Side-chain substitutions in a minibinder against a UBC core domain

The target was a UBC core domain-containing protein from Endopterygota.

Target sequence: MSGIAIARLAEERKAWRKDHPFGFVARPTKNPDGSLNLMSWECAIPGKKSTPWEGGLYKLRMIFKDDYPSSPPKCKFEPPLFHPNVYPSGTVCLSLLDEEKDWRPAITIKQILLGIQDLLNEPNVKDPAQAEAYTIYCQNRLEYEKRVKAQARAMAPQE

Starting minibinder: MLEELLEKAKEAKTPRERGIYFRQIAELVREERFDLQELENAYQRIHDIFFATDGSGISAAYEAITAVEKALEEEEKAEAARQ

Structure prediction before any mutation:
């Protein structure tokens, strides 16, 4: 029910503003009339320290359905990332975000974003979502890390 | 003025210039009192600028975001205490 989803997302917005992980950004977008659209969020995930992802700030959109929190949001990197578990569209492939796998209604936006950050440096070889990054990851780890570091530099915000 | 600083941050031509205005916003919000509507508007506009510019002036933008978050929490508590 959209009323339940809106109430839950309003609650999550307040919780996020009071306590969010350092370096993460997340907020609802706006409808054309200027009001908040709680069903669509713009987010930014920093690359984890001491990984090839460090320094990059990876933007993604979370899109919620009317039956949230019964169903997970669709999480989509914009622009799409070079990563074995990210579809060419940018959509994140993660069991935490799969209603038939590990999704549970109690999972929060904070937990989703932290889980996606962990996924960046912990690819799941059993769930390939794009051929390019998956193939390189499996066949040439040196080249994979080189590509990830170049991406981190390209997606580093300017001071 | 908060609104003037927000507009200057939006119109800034370089990350350094934008960062200056974001830091001024953070300082203003810490030092002066704003109502919930003003703070909500600032919060959303800082994020609009952040995403439109791919995080230009990131350290200062994040500082402004967190300053407004703290001010929002304090004003929400103050409003609750008045009821």
């Amino acid at each position: 029910m959209s009323g339940i989803a809106i109430a839950r997302l309003a609650e999550e917005r307040k919780a996020w503003r009071k306590d969010h992980p350092f370096g993460f950004v997340a907020r609802p977008t706006k409808n054309p009339d200027g009001s908040l659209n709680l069903m669509s969020w713009e987010c930014a995930i920093p690359g984890k320290k001491s990984t090839p992802w460090e320094g990059g700030l990876y933007k993604l959109r979370m899109i919620f359905k009317d039956d949230y929190p019964s169903s997970p949001p669709k999480c989509k990197f914009e622009p799409p990332l070079f990563h074995p578990n990210v579809y060419p569209s940018g959509t994140v492939c993660l069991s935490l975000l799969d209603e038939e796998k590990d999704w549970r209604p109690a999972i929060t936006i904070k937990q989703i974003l932290l889980g996606i950050q962990d996924l960046l440096n912990e690819p799941n070889v059993k769930d390939p979502a794009q051929a390019e990054a998956y193939t390189i990851y499996c066949q040439n780890r040196l080249e994979y890390e080189k590509r990830v570091k170049a991406q981190a530099r390209a997606m580093a915000p300017q001071e | 003025m908060l609104e003037e600083l927000l507009e200057k941050a939006k119109e800034a031509k370089t990350p350094r210039e934008r960062g200056i205005y974001f830091r001024q916003i953070a300082e203003l919000v810490r030092e002066e009192r704003f109502d919930l509507q003003e703070l909500e508007n600032a919060y959303q506009r800082i994020h609009d600028i952040f995403f439109a510019t791919d995080g230009s002036g990131i350290s200062a933008a994040y500082e402004a975001i967190t300053a407004v978050e703290k001010a929002l929490e304090e004003e929400e508590k103050a409003e609750a205490a008045r009821q």

All structures and binding effects described here are computed estimates, and none has been tested experimentally.

The first candidate carried E40S and G57Y and was far inferior by the score to its parent, the starting design. Binder Glu40, on helix 3, had formed salt bridges with target Arg13 and Arg17, which serine cannot make, while loop residue Gly57 had shared a backbone hydrogen bond with target Gln158. The candidate had no reliable binding pose, and either substitution could have been responsible.

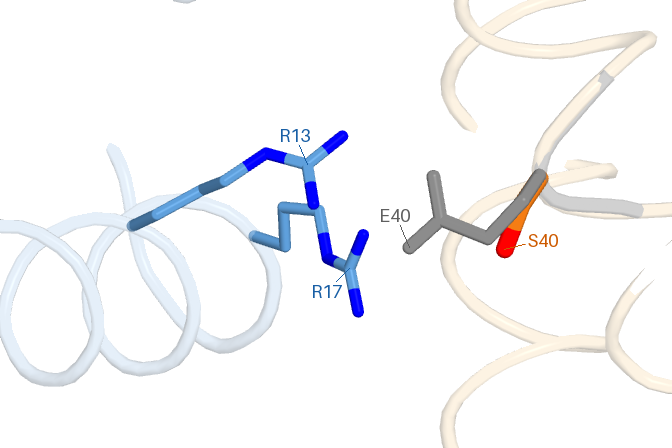
E40S overlaid on the parent's pose near target Arg13 and Arg17, with the old side chain gray, the new one orange and target residues blue. In every panel, a dashed line is a polar contact in that particular model; only those that persist from model to model count as bonds in the text.

With F51S and T66A, predicted affinity was much lower, and the binder's placement became uncertain. Its Phe51, on helix 3, had rested against target Val25, Glu42, Cys43 and Lys59, whereas Thr66, on helix 4, only grazed target His20. Removing the aromatic ring seemed the likelier cause.

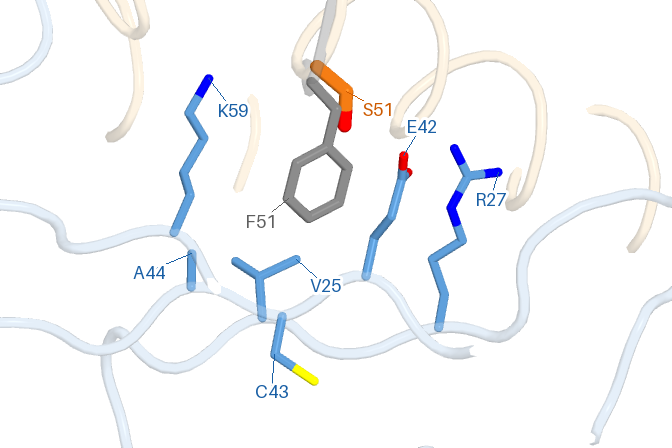
F51S overlaid on the parent's pose, with target Val25, Glu42, Cys43 and Lys59.

E69D and L72F, both on helix 4, were predicted to destabilize the complex. The shorter Asp69 still hydrogen-bonded to target His20 but no longer packed against it, and Phe72 met target Arg17 as leucine had. Binder Tyr43 and Ile65 gained contacts, but Glu40 lost its salt bridge to that arginine, suggesting a less favorable arrangement around it.

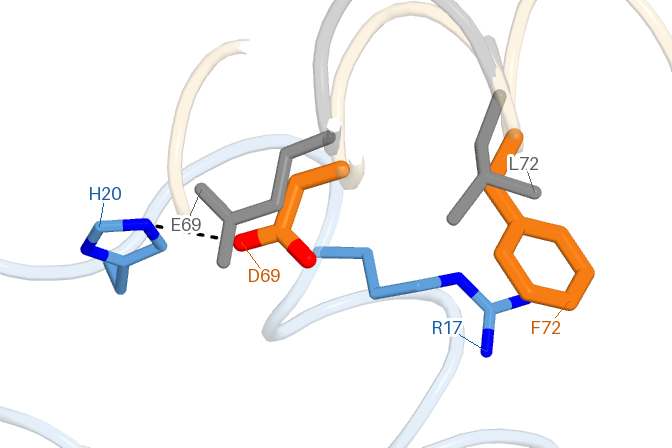
E69D and L72F beside target Arg17 and His20.

A candidate with Q44W and D54S was inferior by the score. Binder Gln44, on helix 3, had hydrogen-bonded to target Arg13 and touched Lys30 and Leu36; tryptophan instead lay against Arg27 and Lys30, with a backbone hydrogen bond to Arg27. Binder Asp48 lost its salt bridge to target Lys30, and loop position 54 lost its own to target Lys59. The bulky indole may have suited this basic patch poorly.

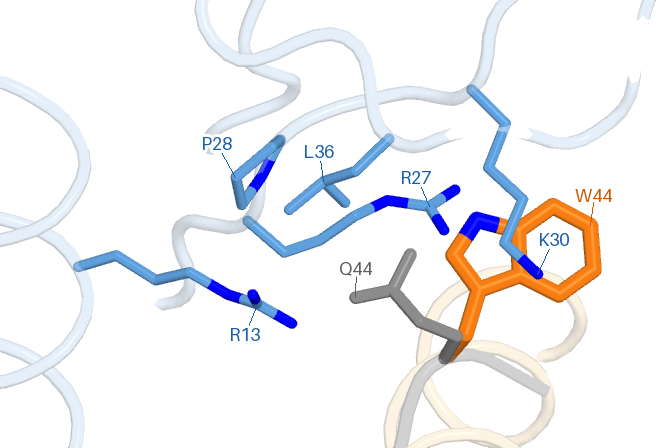
Q44W among target Arg13, Arg27, Lys30 and Leu36.

Combining F51Q with S56A lowered predicted affinity sharply and left no dependable pose. Ser56, in the binder's loop, had made only marginal contact with target Gln158. Two different polar replacements of Phe51 had now accompanied large losses, suggesting that the strand surface around target Val25 needed a broad nonpolar partner.

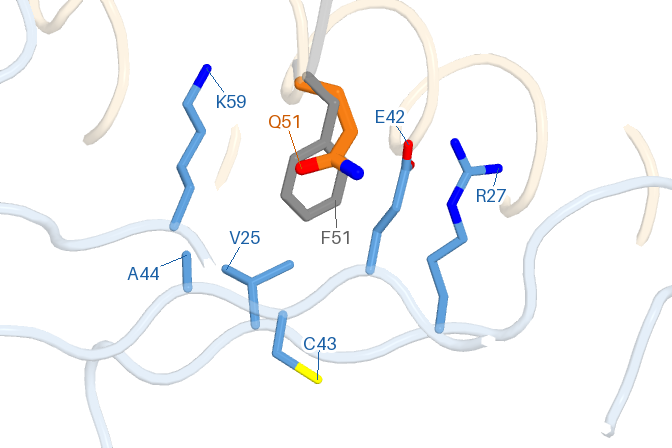
F51Q overlaid on the parent's pose, with target Val25, Glu42, Cys43 and Lys59.

P15Q together with E69D was predicted to destabilize the complex severely, and no clear binding mode emerged. Binder Pro15, on helix 2, had packed against the target's terminal Gln158 and Glu159. Because E69D had earlier been compatible with a defined pose, suspicion fell on the loss of the compact, rigid proline, alone or in combination.

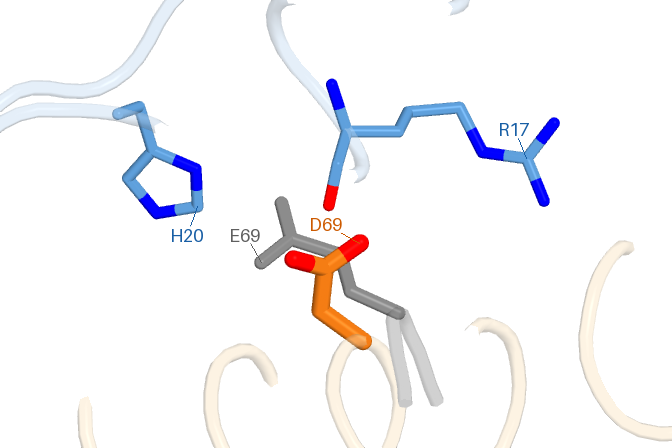
E69D near target Arg17 and His20.

The pairing of H47Y and G57Y was far inferior by the score. On binder helix 3, His47 had lain against target Arg27, but the candidate could not be placed reliably enough to assess tyrosine there. Both candidates containing G57Y had lost their pose, perhaps because the backbone pairing with target Gln158 depended on glycine's small size or flexibility.

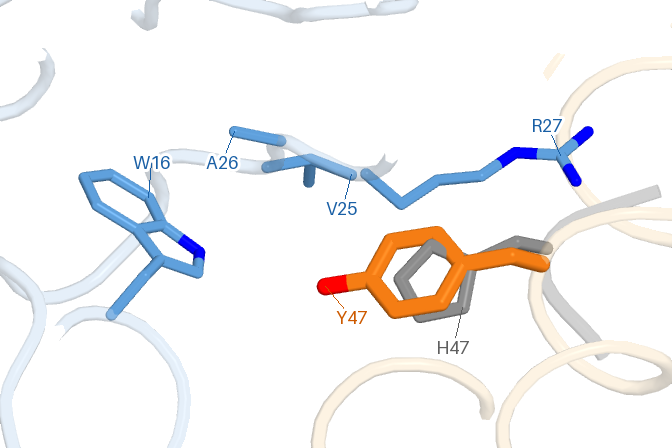
H47Y near target Trp16, Val25 and Arg27.

Y43M and Q44W, adjacent on helix 3, gave much lower predicted affinity and no trustworthy pose. Binder Tyr43 had packed against target Arg17, a contact well suited to a flat aromatic ring. Q44W had previously allowed a defined complex, so removing that ring plausibly added to the damage.

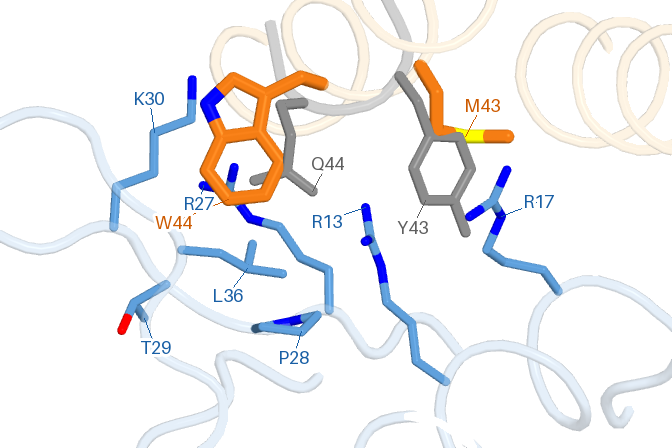
Y43M and Q44W with target Arg13, Arg17, Arg27 and Lys30.

For E11N and Q44E, predicted affinity was higher, and both were carried into a new parent. Binder position 11, on helix 1, had no stable target contact before or after. Glu44 replaced glutamine's hydrogen bond to target Arg13 with salt bridges to Arg13 and Arg27, and still touched Lys30. Adding negative charge without bulk probably explained the gain, even though binder Glu76 lost its salt bridge to target Arg17 and Tyr62 its hydrogen bond to the target Phe24 backbone.

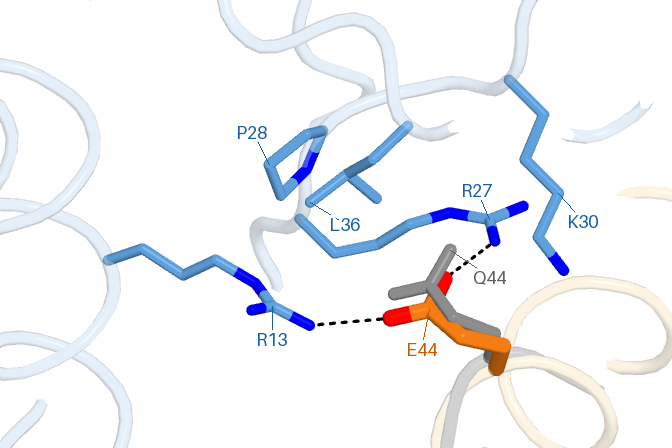
Q44E among target Arg13, Arg27 and Lys30.

H47L with S59N was predicted to stabilize the complex, and this candidate became the parent. Leu47 packed against target Arg27 as histidine had, possibly fitting the arginine's aliphatic stem better. At binder position 59, on helix 4, serine's hydrogen bonds to target Glu159 gave way to only a light touch from asparagine. These contacts did not readily explain the improvement.

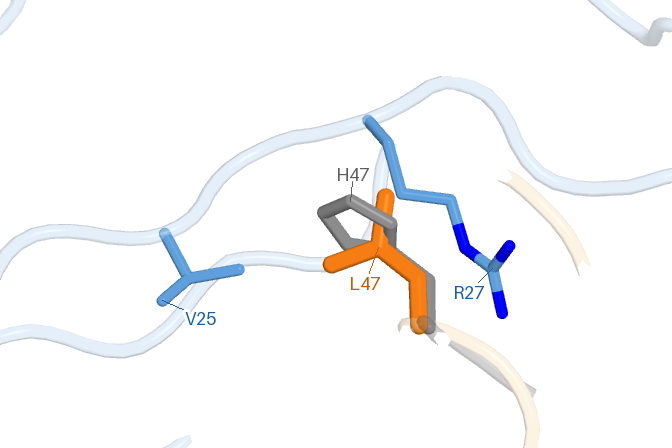
H47L beside target Val25 and Arg27.

The candidate bearing G55L and Y62F was far inferior to this parent by the score. On binder helix 4, Tyr62 had hydrogen-bonded to target His20 and the backbone of Pro21 and Gly23; without the hydroxyl, phenylalanine kept only packing contacts. In the loop, Gly55 had skimmed target Pro157 and Gln158, whereas leucine reached Leu57 and Lys59. Binder Phe50 lost contact with target Ala44 and Leu57, and Phe51 with Cys43, so the added side chain may have displaced them.

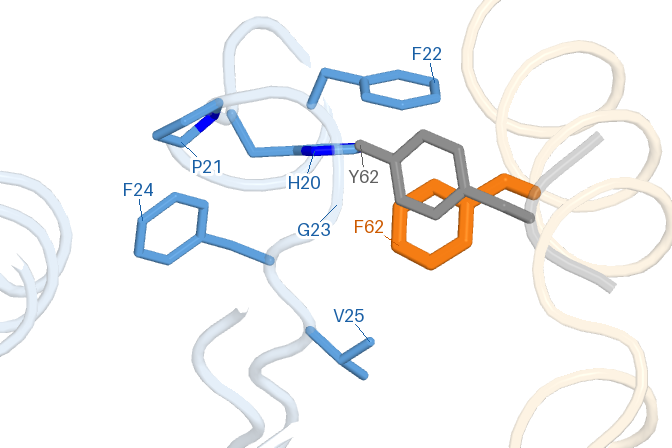
Y62F against the target segment from His20 to Val25.

D48E and G55Q were predicted to weaken binding greatly. Asp48, on binder helix 3, had formed salt bridges with target Arg27 and Lys30, but the longer glutamate kept only the latter. Binder Glu44 also lost its salt bridges to both, despite Glu76 regaining one to target Arg17. Like leucine, Gln55 met target Leu57 and Lys59 while binder Phe50 left target Ala44, again suggesting crowding.

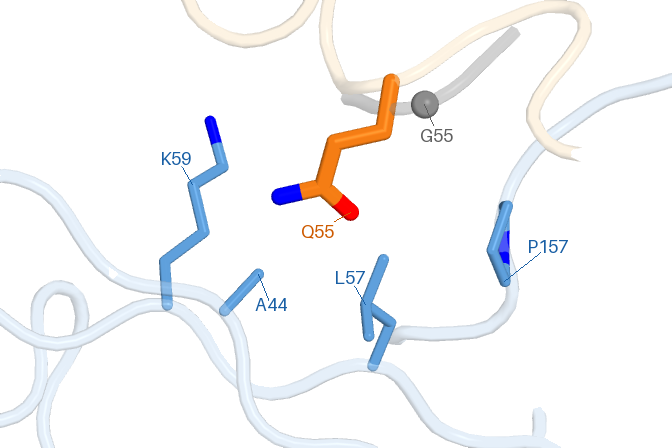
G55Q near target Ala44, Leu57, Lys59 and Pro157.

Predicted affinity for D54K with Y62F was lower than the parent's. Lys54 gave up aspartate's salt bridge to target Lys59, introduced a like charge, and only brushed target Pro157. Phe62 lay against target Gly23, Phe24 and Val25, again without tyrosine's hydrogen bonds. Either charge repulsion or the missing hydroxyl could have contributed.

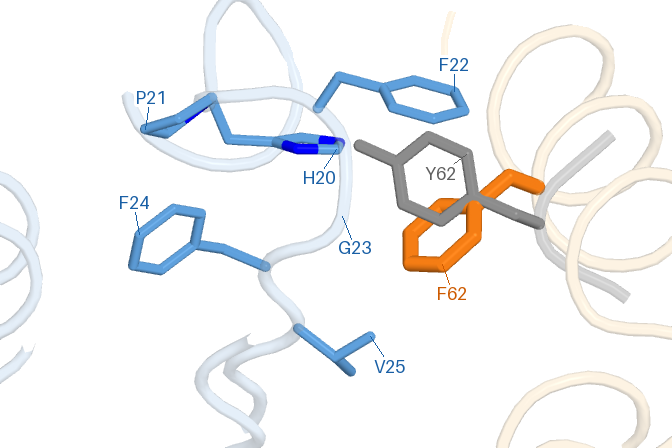
Y62F with target His20, Gly23, Phe24 and Val25.

D48Y plus Y62Q proved far inferior by the score, with no credible pose. The first removed the carboxylate that had paired with target Arg27 and Lys30, and the second removed the ring that had covered target His20, Phe22, Gly23 and Val25. Their effects could not be separated.

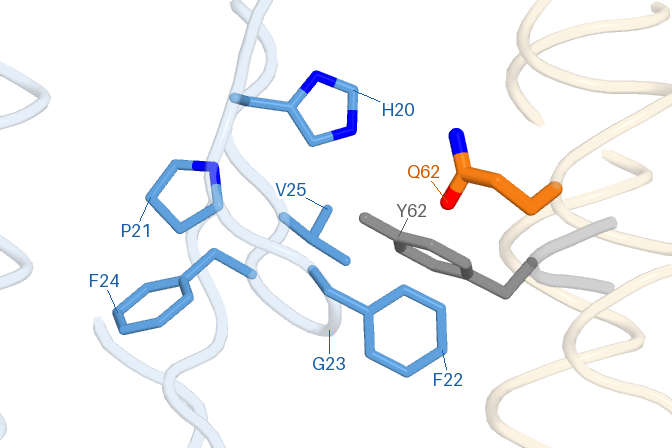
Y62Q near the target segment from His20 to Val25.

D54G and T66E were predicted to stabilize the complex, and both were retained. Gly54 gave up the salt bridge to target Lys59, but binder Phe51 gained a backbone hydrogen bond to that lysine, and Glu44 one to target Arg27. Glu66 merely grazed target Phe22, and binder Tyr62 lost its contacts with target His20 and Pro21. Since serine and lysine at position 54 had accompanied losses, glycine may have helped specifically by letting the loop relax.

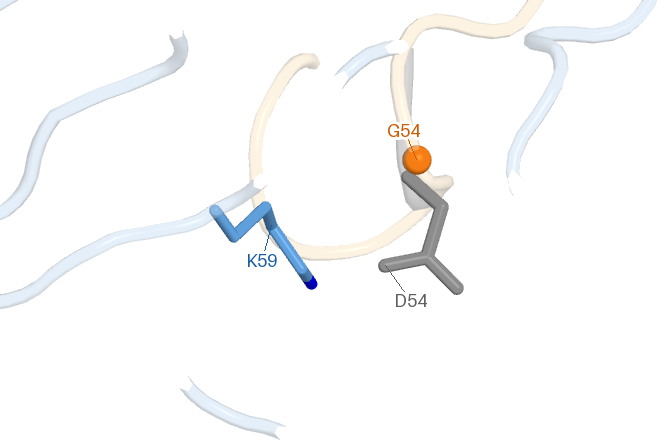
D54G near target Lys59.

This candidate was the best overall. It carried E11N, Q44E, H47L, D54G, S59N and T66E, had a confidently modeled interface, and was far superior to the starting design by the score.

Final minibinder: MLEELLEKAKNAKTPRERGIYFRQIAELVREERFDLQELENAYERILDIFFATGGSGINAAYEAIEAVEKALEEEEKAEAARQ

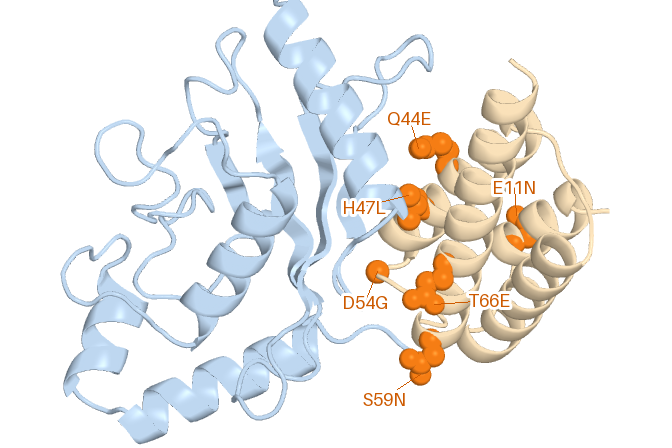
The final complex, with the target pale blue, the binder pale orange and side chains that differ from the start as orange spheres.

Because substitutions came in pairs, individual preferences remained inferences. The predictions favored acidic binder residues against the target's basic face: Glu40 and Glu76 at Arg17, Glu40 and Glu44 at Arg13, and Glu44 and Asp48 at Arg27 and Lys30. Binder Tyr43 and Leu47 supplied packing against target Arg17 and Arg27, while Glu69 reached target His20. The modeled nonpolar center was binder Phe50 and Phe51 over the strands around target Val25, flanked by Tyr62, which kept a hydrogen bond to the target Gly23 backbone. Binder Pro15, Gly57, Ile58 and Asn59 held the target's C-terminal tail.

The predictions also favored glycine at binder positions 54, 55 and 57. They argued against bulky side chains in that loop, polar replacements for Phe51, tryptophan at 44, and the loss of Pro15, Tyr43 or Tyr62. Even conservative changes in acid length, at 48 and 69, appeared only in candidates with lower predicted affinity, so reach seemed to matter alongside charge.